Target, the ribonuclease P protein component from Gammaproteobacteria: MKTQVCLNAFSRELRLLTPSEYSNVFNRPIRISSEKITVLITQNNKKHPRLGLAISKKSVKLAYQRNLIKRVIRDSFRRHQYSLPPIDMVAISKKGTQELSSAELHQVMIKLWLKIKKRYNAS

Starting design, a 74-residue minibinder: EPNLEGMTKEERRRELYRMEMEEVDKYAMILLEYFDEIKANKGTKREKELEKEFRAAKAEFQRRMAELERLKAQ

This is the structural model for those sequences.
């Protein structure tokens, strides 16, 4: 039952960008990068963060690899969303993201969330 | 159900959505590459050309996102 309490927070906090919100991130984004993932962010007018994903065939060839990467990133976002500022963001895989294990990718995402928080506070 | 491949209307809608998602992911990567190119050419004549190309690519990206929204509302 304790996970059910977190699940209610999940439904509110699992805020994925709509198509138009997704497009708006590309107007004047702040870029926060690692070697394998770039996150573009822009401040929103909400009280919570929102996530979009872009994992192209050019960067990750096999569909199952793209789906696995999406799942890891969404799960990391869900777990950390309450510590993130009110931003709209698009996470874009670079070539070779599939070379990371799920655990390694999770660690990359944790570091990216910290960089995002630092950048938002310095603005 | 008049389609060339024997798909139901719902199967066709899902396939079109999947194809548009692939295009959206492609264009997101293209736009990211433009961000890199513009940064690399900051302060040069090339920067202005790249920004114009970026705006055109973004318009296409936005058109594809609008199509996704239309297909999803189904």
């Amino acid at each position: 039952m304790k996970t059910q309490v977190c699940l209610n927070a999940f439904s509110r906090e699992l805020r994925l960008l709509t198509p138009s919100e997704y497009s708006n991130v590309f107007n004047r984004p702040i870029r926060i990068s690692s070697e394998k993932i770039t996150v573009l962010i822009t401040q929103n007018n909400k009280k919570h963060p929102r996530l979009g994903l872009a994992i192209s065939k050019k960067s990750v060839k096999l569909a199952y690899q793209r789906n696995l990467i999406k799942r890891v990133i969404r799960d990391s976002f869900r777990r950390h969303q309450y510590s993130l500022p009110p931003i709209d963001m698009v996470a874009i895989s670079k070539k070779g993201t599939q070379e990371l294990s799920s655990a390694e990718l999770h660690q990359v995402m944790i570091k990216l969330w910290l960089k995002i928080k630092k950048r938002y506070n310095a603005s | 159900e008049p389609n060339l491949e024997g798909m139901t209307k719902e199967e066709r809608r899902r396939e079109l959505y999947r194809m548009e998602m692939e295009e959206v992911d492609k264009y997101a990567m293209i736009l990211l590459e433009y961000f890199d190119e513009i940064k690399a050419n900051k302060g040069t004549k090339r920067e202005k050309e790249l920004e114009k190309e970026f705006r055109a690519a973004k318009a296409e990206f936005q058109r594809r996102m609008a199509e996704l929204e239309r297909l999803k509302a189904q």

All structures and outcomes here were computed, from predicted complexes assessed at their interfaces, rather than measured.

## Variant 1: Asp25

Computationally, the binder carrying p.Asp25Met bound far less favorably than the starting design. Asp25, on the binder's first helix, had rested against target Ala54, Ile55 and Ser56. With methionine, no reliable binding pose emerged. A long nonpolar side chain may have fitted poorly in a spot suited to a short polar one. The swap was dropped.

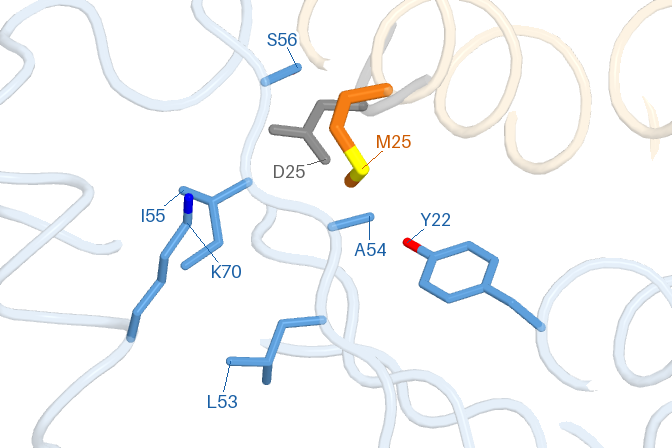
The p.Asp25Met variant laid onto the earlier pose, with the old side chain gray, the new one orange and target residues, including Ala54, Ile55 and Ser56, blue. Here and below, any dashes link polar atoms that lie close in one sampled model; the discussion ignores those that don't recur across predictions.

## Variant 2: Asp36

The prediction for p.Asp36Pro was strongly affinity-reducing. Binder Asp36 had formed a salt bridge with target Arg31, and the variant could not be placed with confidence. Proline removed the charge and may also have distorted the first helix, since it lacks a backbone amide hydrogen. Asp36 stayed.

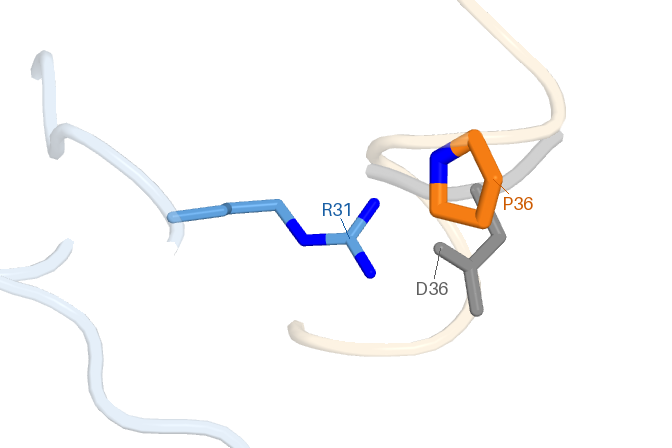
The p.Asp36Pro variant laid onto the earlier pose, beside target Arg31.

## Variant 3: Phe35 and Lys58

With p.Phe35Val and p.Lys58Asn, the binder was predicted to be much looser than the best design so far. Binder Phe35 had touched target Phe26, Pro29, Arg31 and Leu40, while Lys58, on the binder's second helix, had hydrogen-bonded to target Asn27. No dependable pose remained. Either shorter side chain might have fallen out of reach of its partners, and both swaps were discarded.

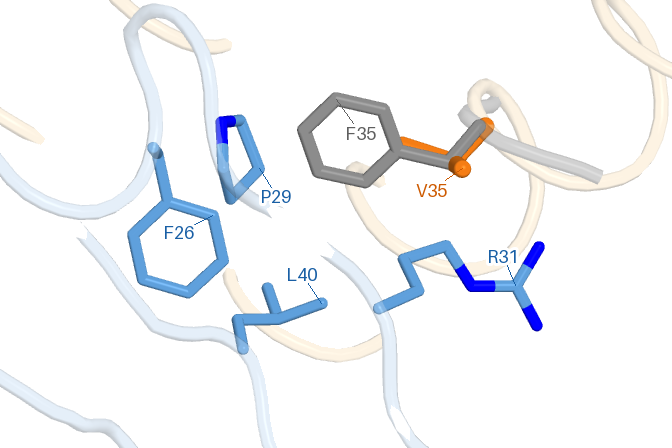
The p.Phe35Val swap overlaid on the earlier pose, with target Phe26, Pro29, Arg31 and Leu40.

## Variant 4: Asp36

Carrying p.Asp36Thr, the design was modelled as a much weaker binder than the best design so far. Its pose was uncertain, and the swap was dropped. Threonine disturbs a helix less than proline does, so their shared failure pointed to the loss of the salt bridge with target Arg31.

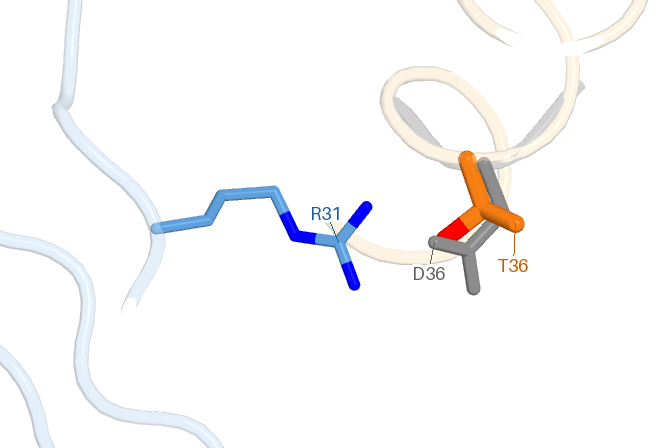
The p.Asp36Thr variant laid onto the earlier pose, beside target Arg31.

## Variant 5: Phe35

For p.Phe35Tyr, the computed binding verdict was strongly unfavorable. The swap added only a hydroxyl to the binder ring lying against target Phe26, Pro29, Arg31 and Leu40, yet left no trustworthy pose. In this arrangement, the largely nonpolar patch may have had no room for that polar group. Phenylalanine stayed.

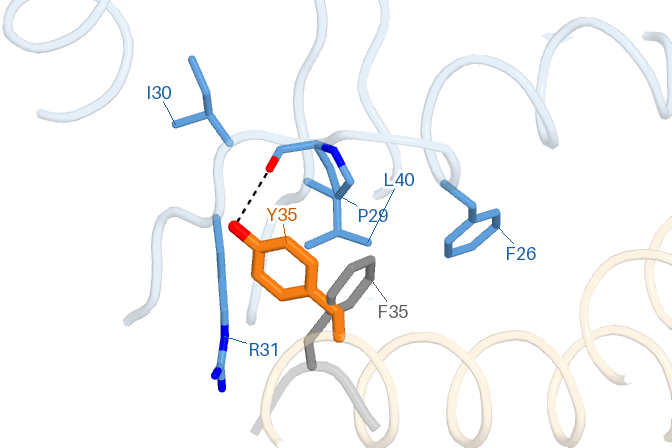
The p.Phe35Tyr swap with target Phe26, Pro29, Ile30, Arg31 and Leu40.

## Variant 6: Glu69

Computationally, the binder carrying p.Glu69Arg bound less favorably than the best design so far. Glu69, on the binder's second helix, had leaned on target Pro19, and the variant's placement was unreliable. No salt bridge had been at stake, so the contacts did not explain the cost of reversing the charge. The swap was dropped.

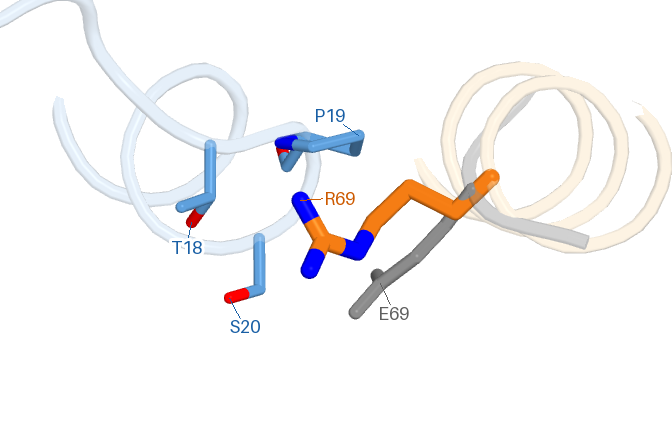
The p.Glu69Arg variant overlaid on the earlier pose, near target Thr18, Pro19 and Ser20.

## Variant 7: Gln62

The prediction for p.Gln62Phe was affinity-neutral. Gln62, on the binder's second helix, had only grazed target Ser23, whereas phenylalanine settled against it. A small polar serine probably offered the ring little hydrophobic surface to bury. The swap was not kept.

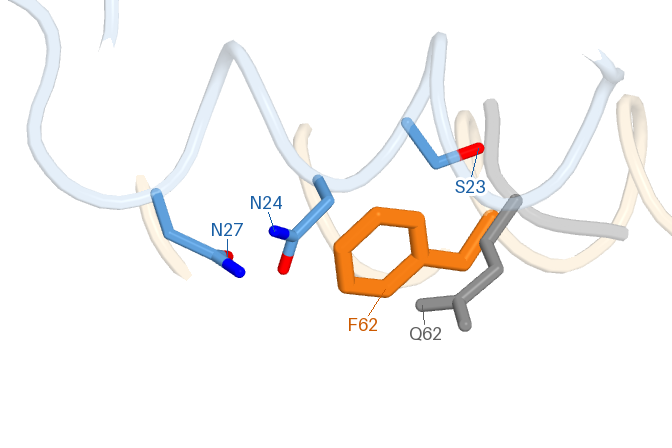
The p.Gln62Phe swap with target Ser23, Asn24 and Asn27.

## Variant 8: Phe54 and Lys58

With p.Phe54Ala and p.Lys58Ser, binding was expected to be far looser than for the best design so far. Binder Phe54 had brushed target Phe26, and binder Lys58 had hydrogen-bonded to target Asn27. The variant had no convincing pose and was discarded. Shortening Lys58 had again coincided with a large loss, though never as a lone swap, and removing the Phe54 ring could also have loosened the binder's own fold.

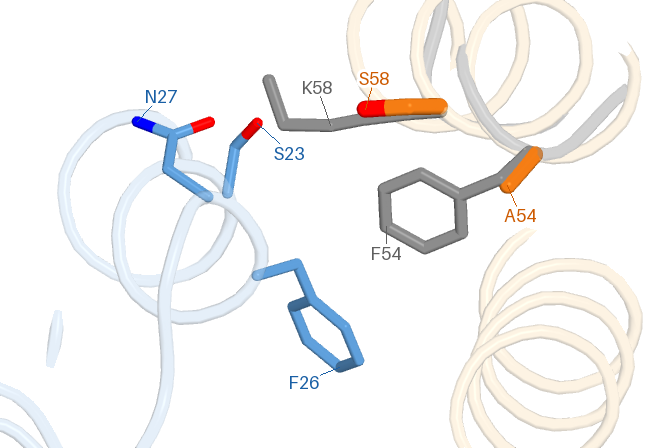
The p.Lys58Ser and p.Phe54Ala swaps laid onto the earlier pose, with target Ser23, Phe26 and Asn27.

## Variant 9: Glu22

Carrying p.Glu22Asp, the design was predicted to bind about as well as the best design so far. The shorter acid on the first helix preserved both the packing and the salt bridge with target Lys57, suggesting that either length served. Elsewhere, target Phe26 traded contact with binder Ala28 for binder Phe54, and binder Gln62 met target Ser23. The starting design remained in place.

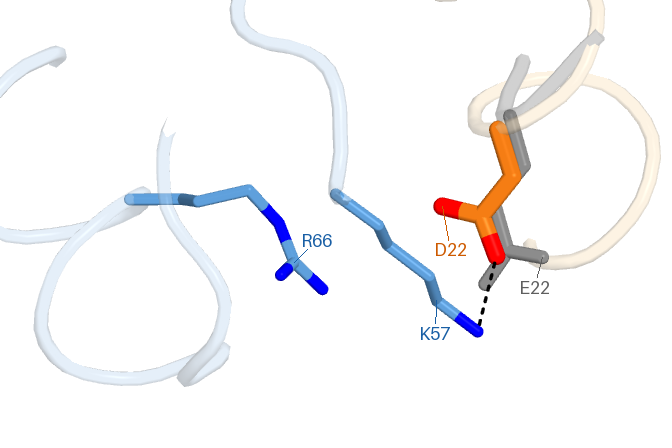
The p.Glu22Asp swap with target Lys57 and Arg66.

## Variant 10: Leu31

For p.Leu31Tyr, the computed binding verdict was favorable. Leu31, on the binder's first helix, had lain against target Phe26. Tyrosine instead reached target Pro29 and Leu40, and the pose shifted. Binder Tyr17 gained a hydrogen bond to the backbone of target Leu17, and binder Tyr17 and Glu20 both met target Pro19.

In exchange, binder Glu22 lost its salt bridge to target Lys57, binder Asp25 left target Ala54, and binder Phe35 left target Pro29. The benefit could have come from the larger ring covering nonpolar surface, from the new pose, or both. This became the best design so far.

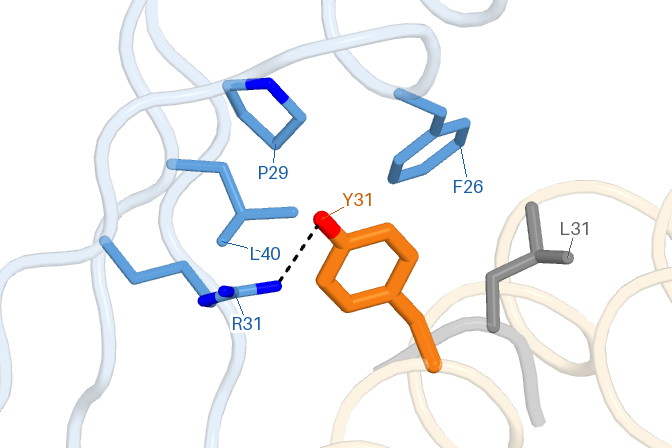
The p.Leu31Tyr swap with target Phe26, Pro29, Arg31 and Leu40.

## Variant 11: Phe35

Computationally, the binder carrying p.Phe35Tyr, now alongside Tyr31, bound comparably to the best design so far. Either ring touched only target Arg31. The swap that had been so costly in variant 5 was probably tolerated because position 35 no longer sat in the nonpolar patch. It was not carried forward.

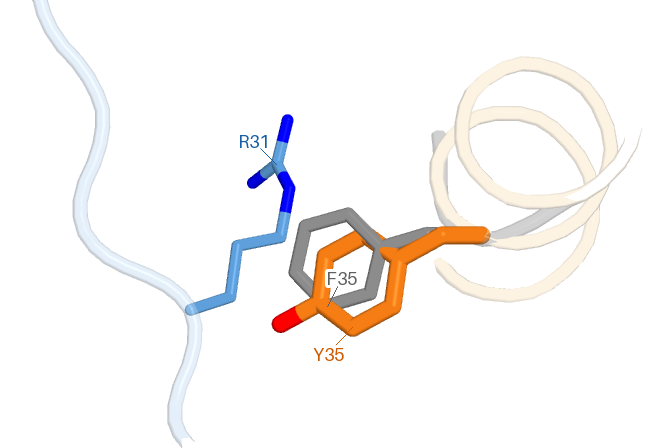
The p.Phe35Tyr swap beside target Arg31.

## Variant 12: Phe35

The prediction for p.Phe35Glu was affinity-enhancing. Where the ring had simply rested on target Arg31, glutamate formed a salt bridge, plausibly a better use of a positively charged neighbour. Binder Asp25 also regained target Ala54 and hydrogen-bonded to the backbone of target Ile55, while binder Tyr17 and Met29 lost their packing against target Pro19 and Ser59, respectively. Glu35 joined Tyr31 in the best design so far.

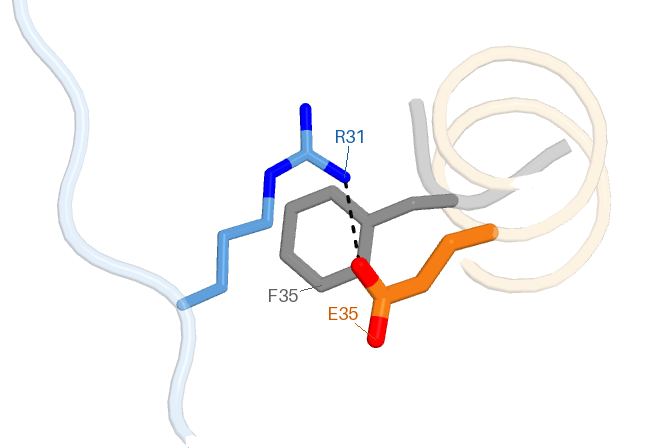
The p.Phe35Glu swap beside target Arg31.

## Variant 13: Met29 and Glu69

With p.Met29Tyr and p.Glu69Tyr, the binder was predicted to be looser than the best design so far. Binder Met29 had skimmed target Ser56, Ser59, Ile92 and Ser93. Tyrosine pressed against them and hydrogen-bonded to the backbone of target Ala54 and Ser93. However, binder position 69 lost its faint touch on target Pro19, and binder Asp25 stopped packing against target Ile55. Extra contacts did not ensure a better design, and neither swap could be blamed alone. Both were dropped.

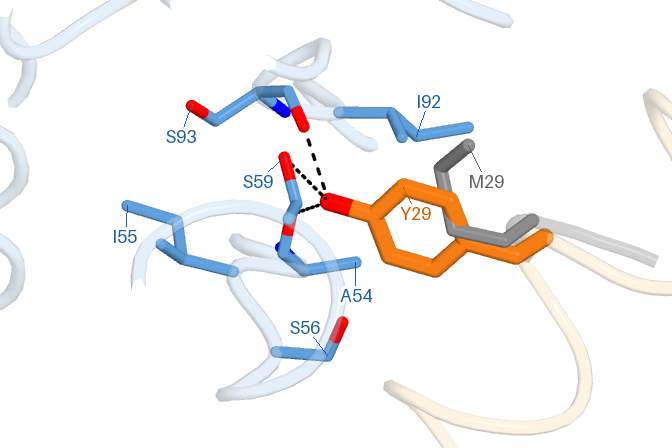
The p.Met29Tyr swap with target Ala54, Ile55, Ser56, Ser59, Ile92 and Ser93.

## Variant 14: Ala28

Carrying p.Ala28Leu, the design was modelled as a far weaker binder than the best design so far. The methyl of binder Ala28 had nestled against target Phe26 and Ile92, and leucine left no reliable pose. Although it matched the hydrophobic surroundings, its bulk probably kept the first helix from seating. Alanine stayed.

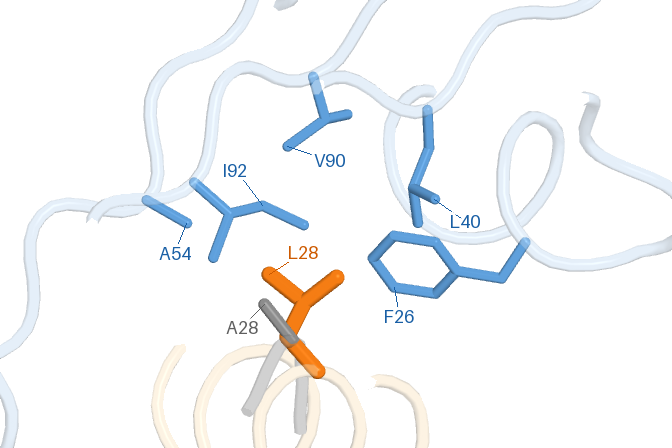
The p.Ala28Leu swap with target Phe26, Leu40, Ala54, Val90 and Ile92.

## Variant 15: Asp25 and Ala28

For p.Asp25Pro with p.Ala28Ser, the computed binding verdict was unfavorable. Proline still touched target Ala54, Ile55 and Ser56 but lacked aspartate's hydrogen bond to the Ile55 backbone. Serine kept alanine's contacts with target Phe26 and Ile92, while binder Met21 parted from target Tyr22. The missing hydrogen bond, helix strain or a hydroxyl in nonpolar surroundings could each have contributed. Neither swap was kept.

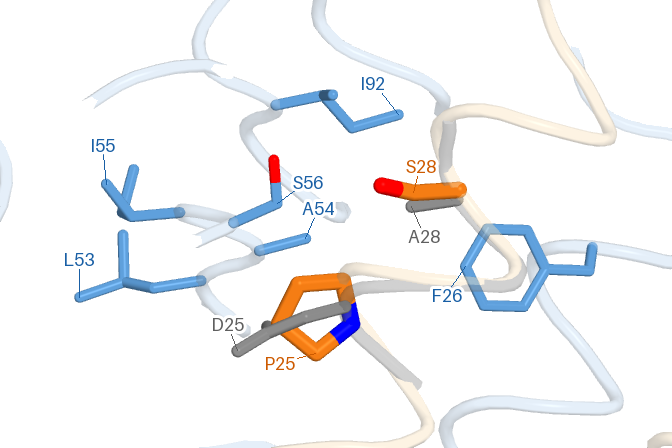
The p.Asp25Pro and p.Ala28Ser swaps with target Phe26, Ala54, Ile55, Ser56 and Ile92.

## Variant 16: Asp36 and Lys58

Computationally, the binder carrying p.Asp36His and p.Lys58Ala bound far less favorably than the best design so far. Neither new residue held a stable contact, so the salt bridge from position 36 to target Arg31 and the hydrogen bond to target Asn27 both vanished. Binder Leu32 also left target Arg31. This agreed with earlier losses at these positions without separating their effects. The pair was discarded.

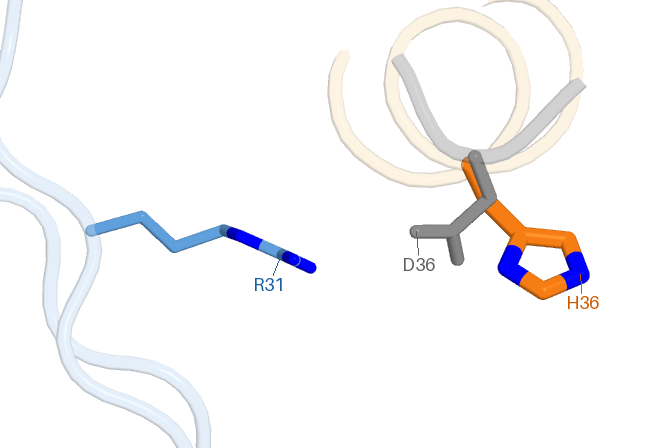
The p.Asp36His swap beside target Arg31.

## Variant 17: Glu20 and Glu35

The prediction for p.Glu20Met with p.Glu35Asp was strongly affinity-enhancing. Glu20, on the binder's first helix, had touched only target Pro19, whereas methionine spread across target Leu17, Thr18, Pro19 and Tyr22, a patch likely to suit a flexible nonpolar chain. Binder Asp35 kept the salt bridge to target Arg31 and also packed against it.

Elsewhere, binder Lys58 gained a hydrogen bond to the backbone of target Asn27. Possible costs were binder Lys39 approaching the like-charged target Arg31, and binder Asp25 losing its packing against target Ala54 and Ile55. Both swaps were kept, and neither could be credited alone.

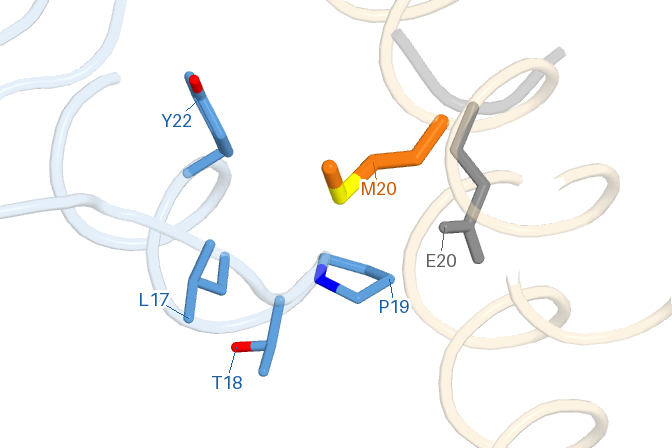
The p.Glu20Met swap with target Leu17, Thr18, Pro19 and Tyr22.

## Final design

The best design overall carried p.Glu20Met, p.Leu31Tyr and p.Phe35Asp relative to the start. It was predicted to bind far better than the starting design, with a confidently modelled interface.

Final sequence: EPNLEGMTKEERRRELYRMMMEEVDKYAMIYLEYDDEIKANKGTKREKELEKEFRAAKAEFQRRMAELERLKAQ

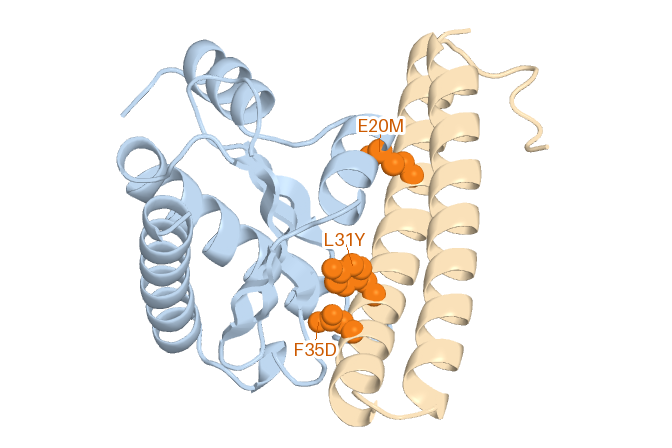
The whole final complex, with the target pale blue, the binder pale orange and side chains that differ from the start as orange spheres.

## What the target wanted

The predictions favored a largely nonpolar face on the binder's first helix. Binder Met20 covered target Leu17, Pro19 and Tyr22, a small Ala28 fitted against target Phe26 and Ile92, and the binder's aromatic Tyr31 reached target Pro29 and Leu40. Binder Val24, Leu32 and the second helix's Phe61 added packing but were never varied.

Around that face, the predictions favored acids at binder positions 35 and 36 facing target Arg31, although an acid at 35 was tried only after Tyr31 had shifted the pose. They also favored keeping binder Asp25 beside target Ser56 and, on evidence from paired swaps alone, binder Lys58 as a long hydrogen-bond donor to target Asn27.

The binder changes to avoid were bulk at position 28, methionine at 25, arginine at 69, loss of the acid at 36 and probably proline within the first helix. Added contacts alone did not reliably improve predicted binding, and a side chain's value depended on the pose in which it met the target.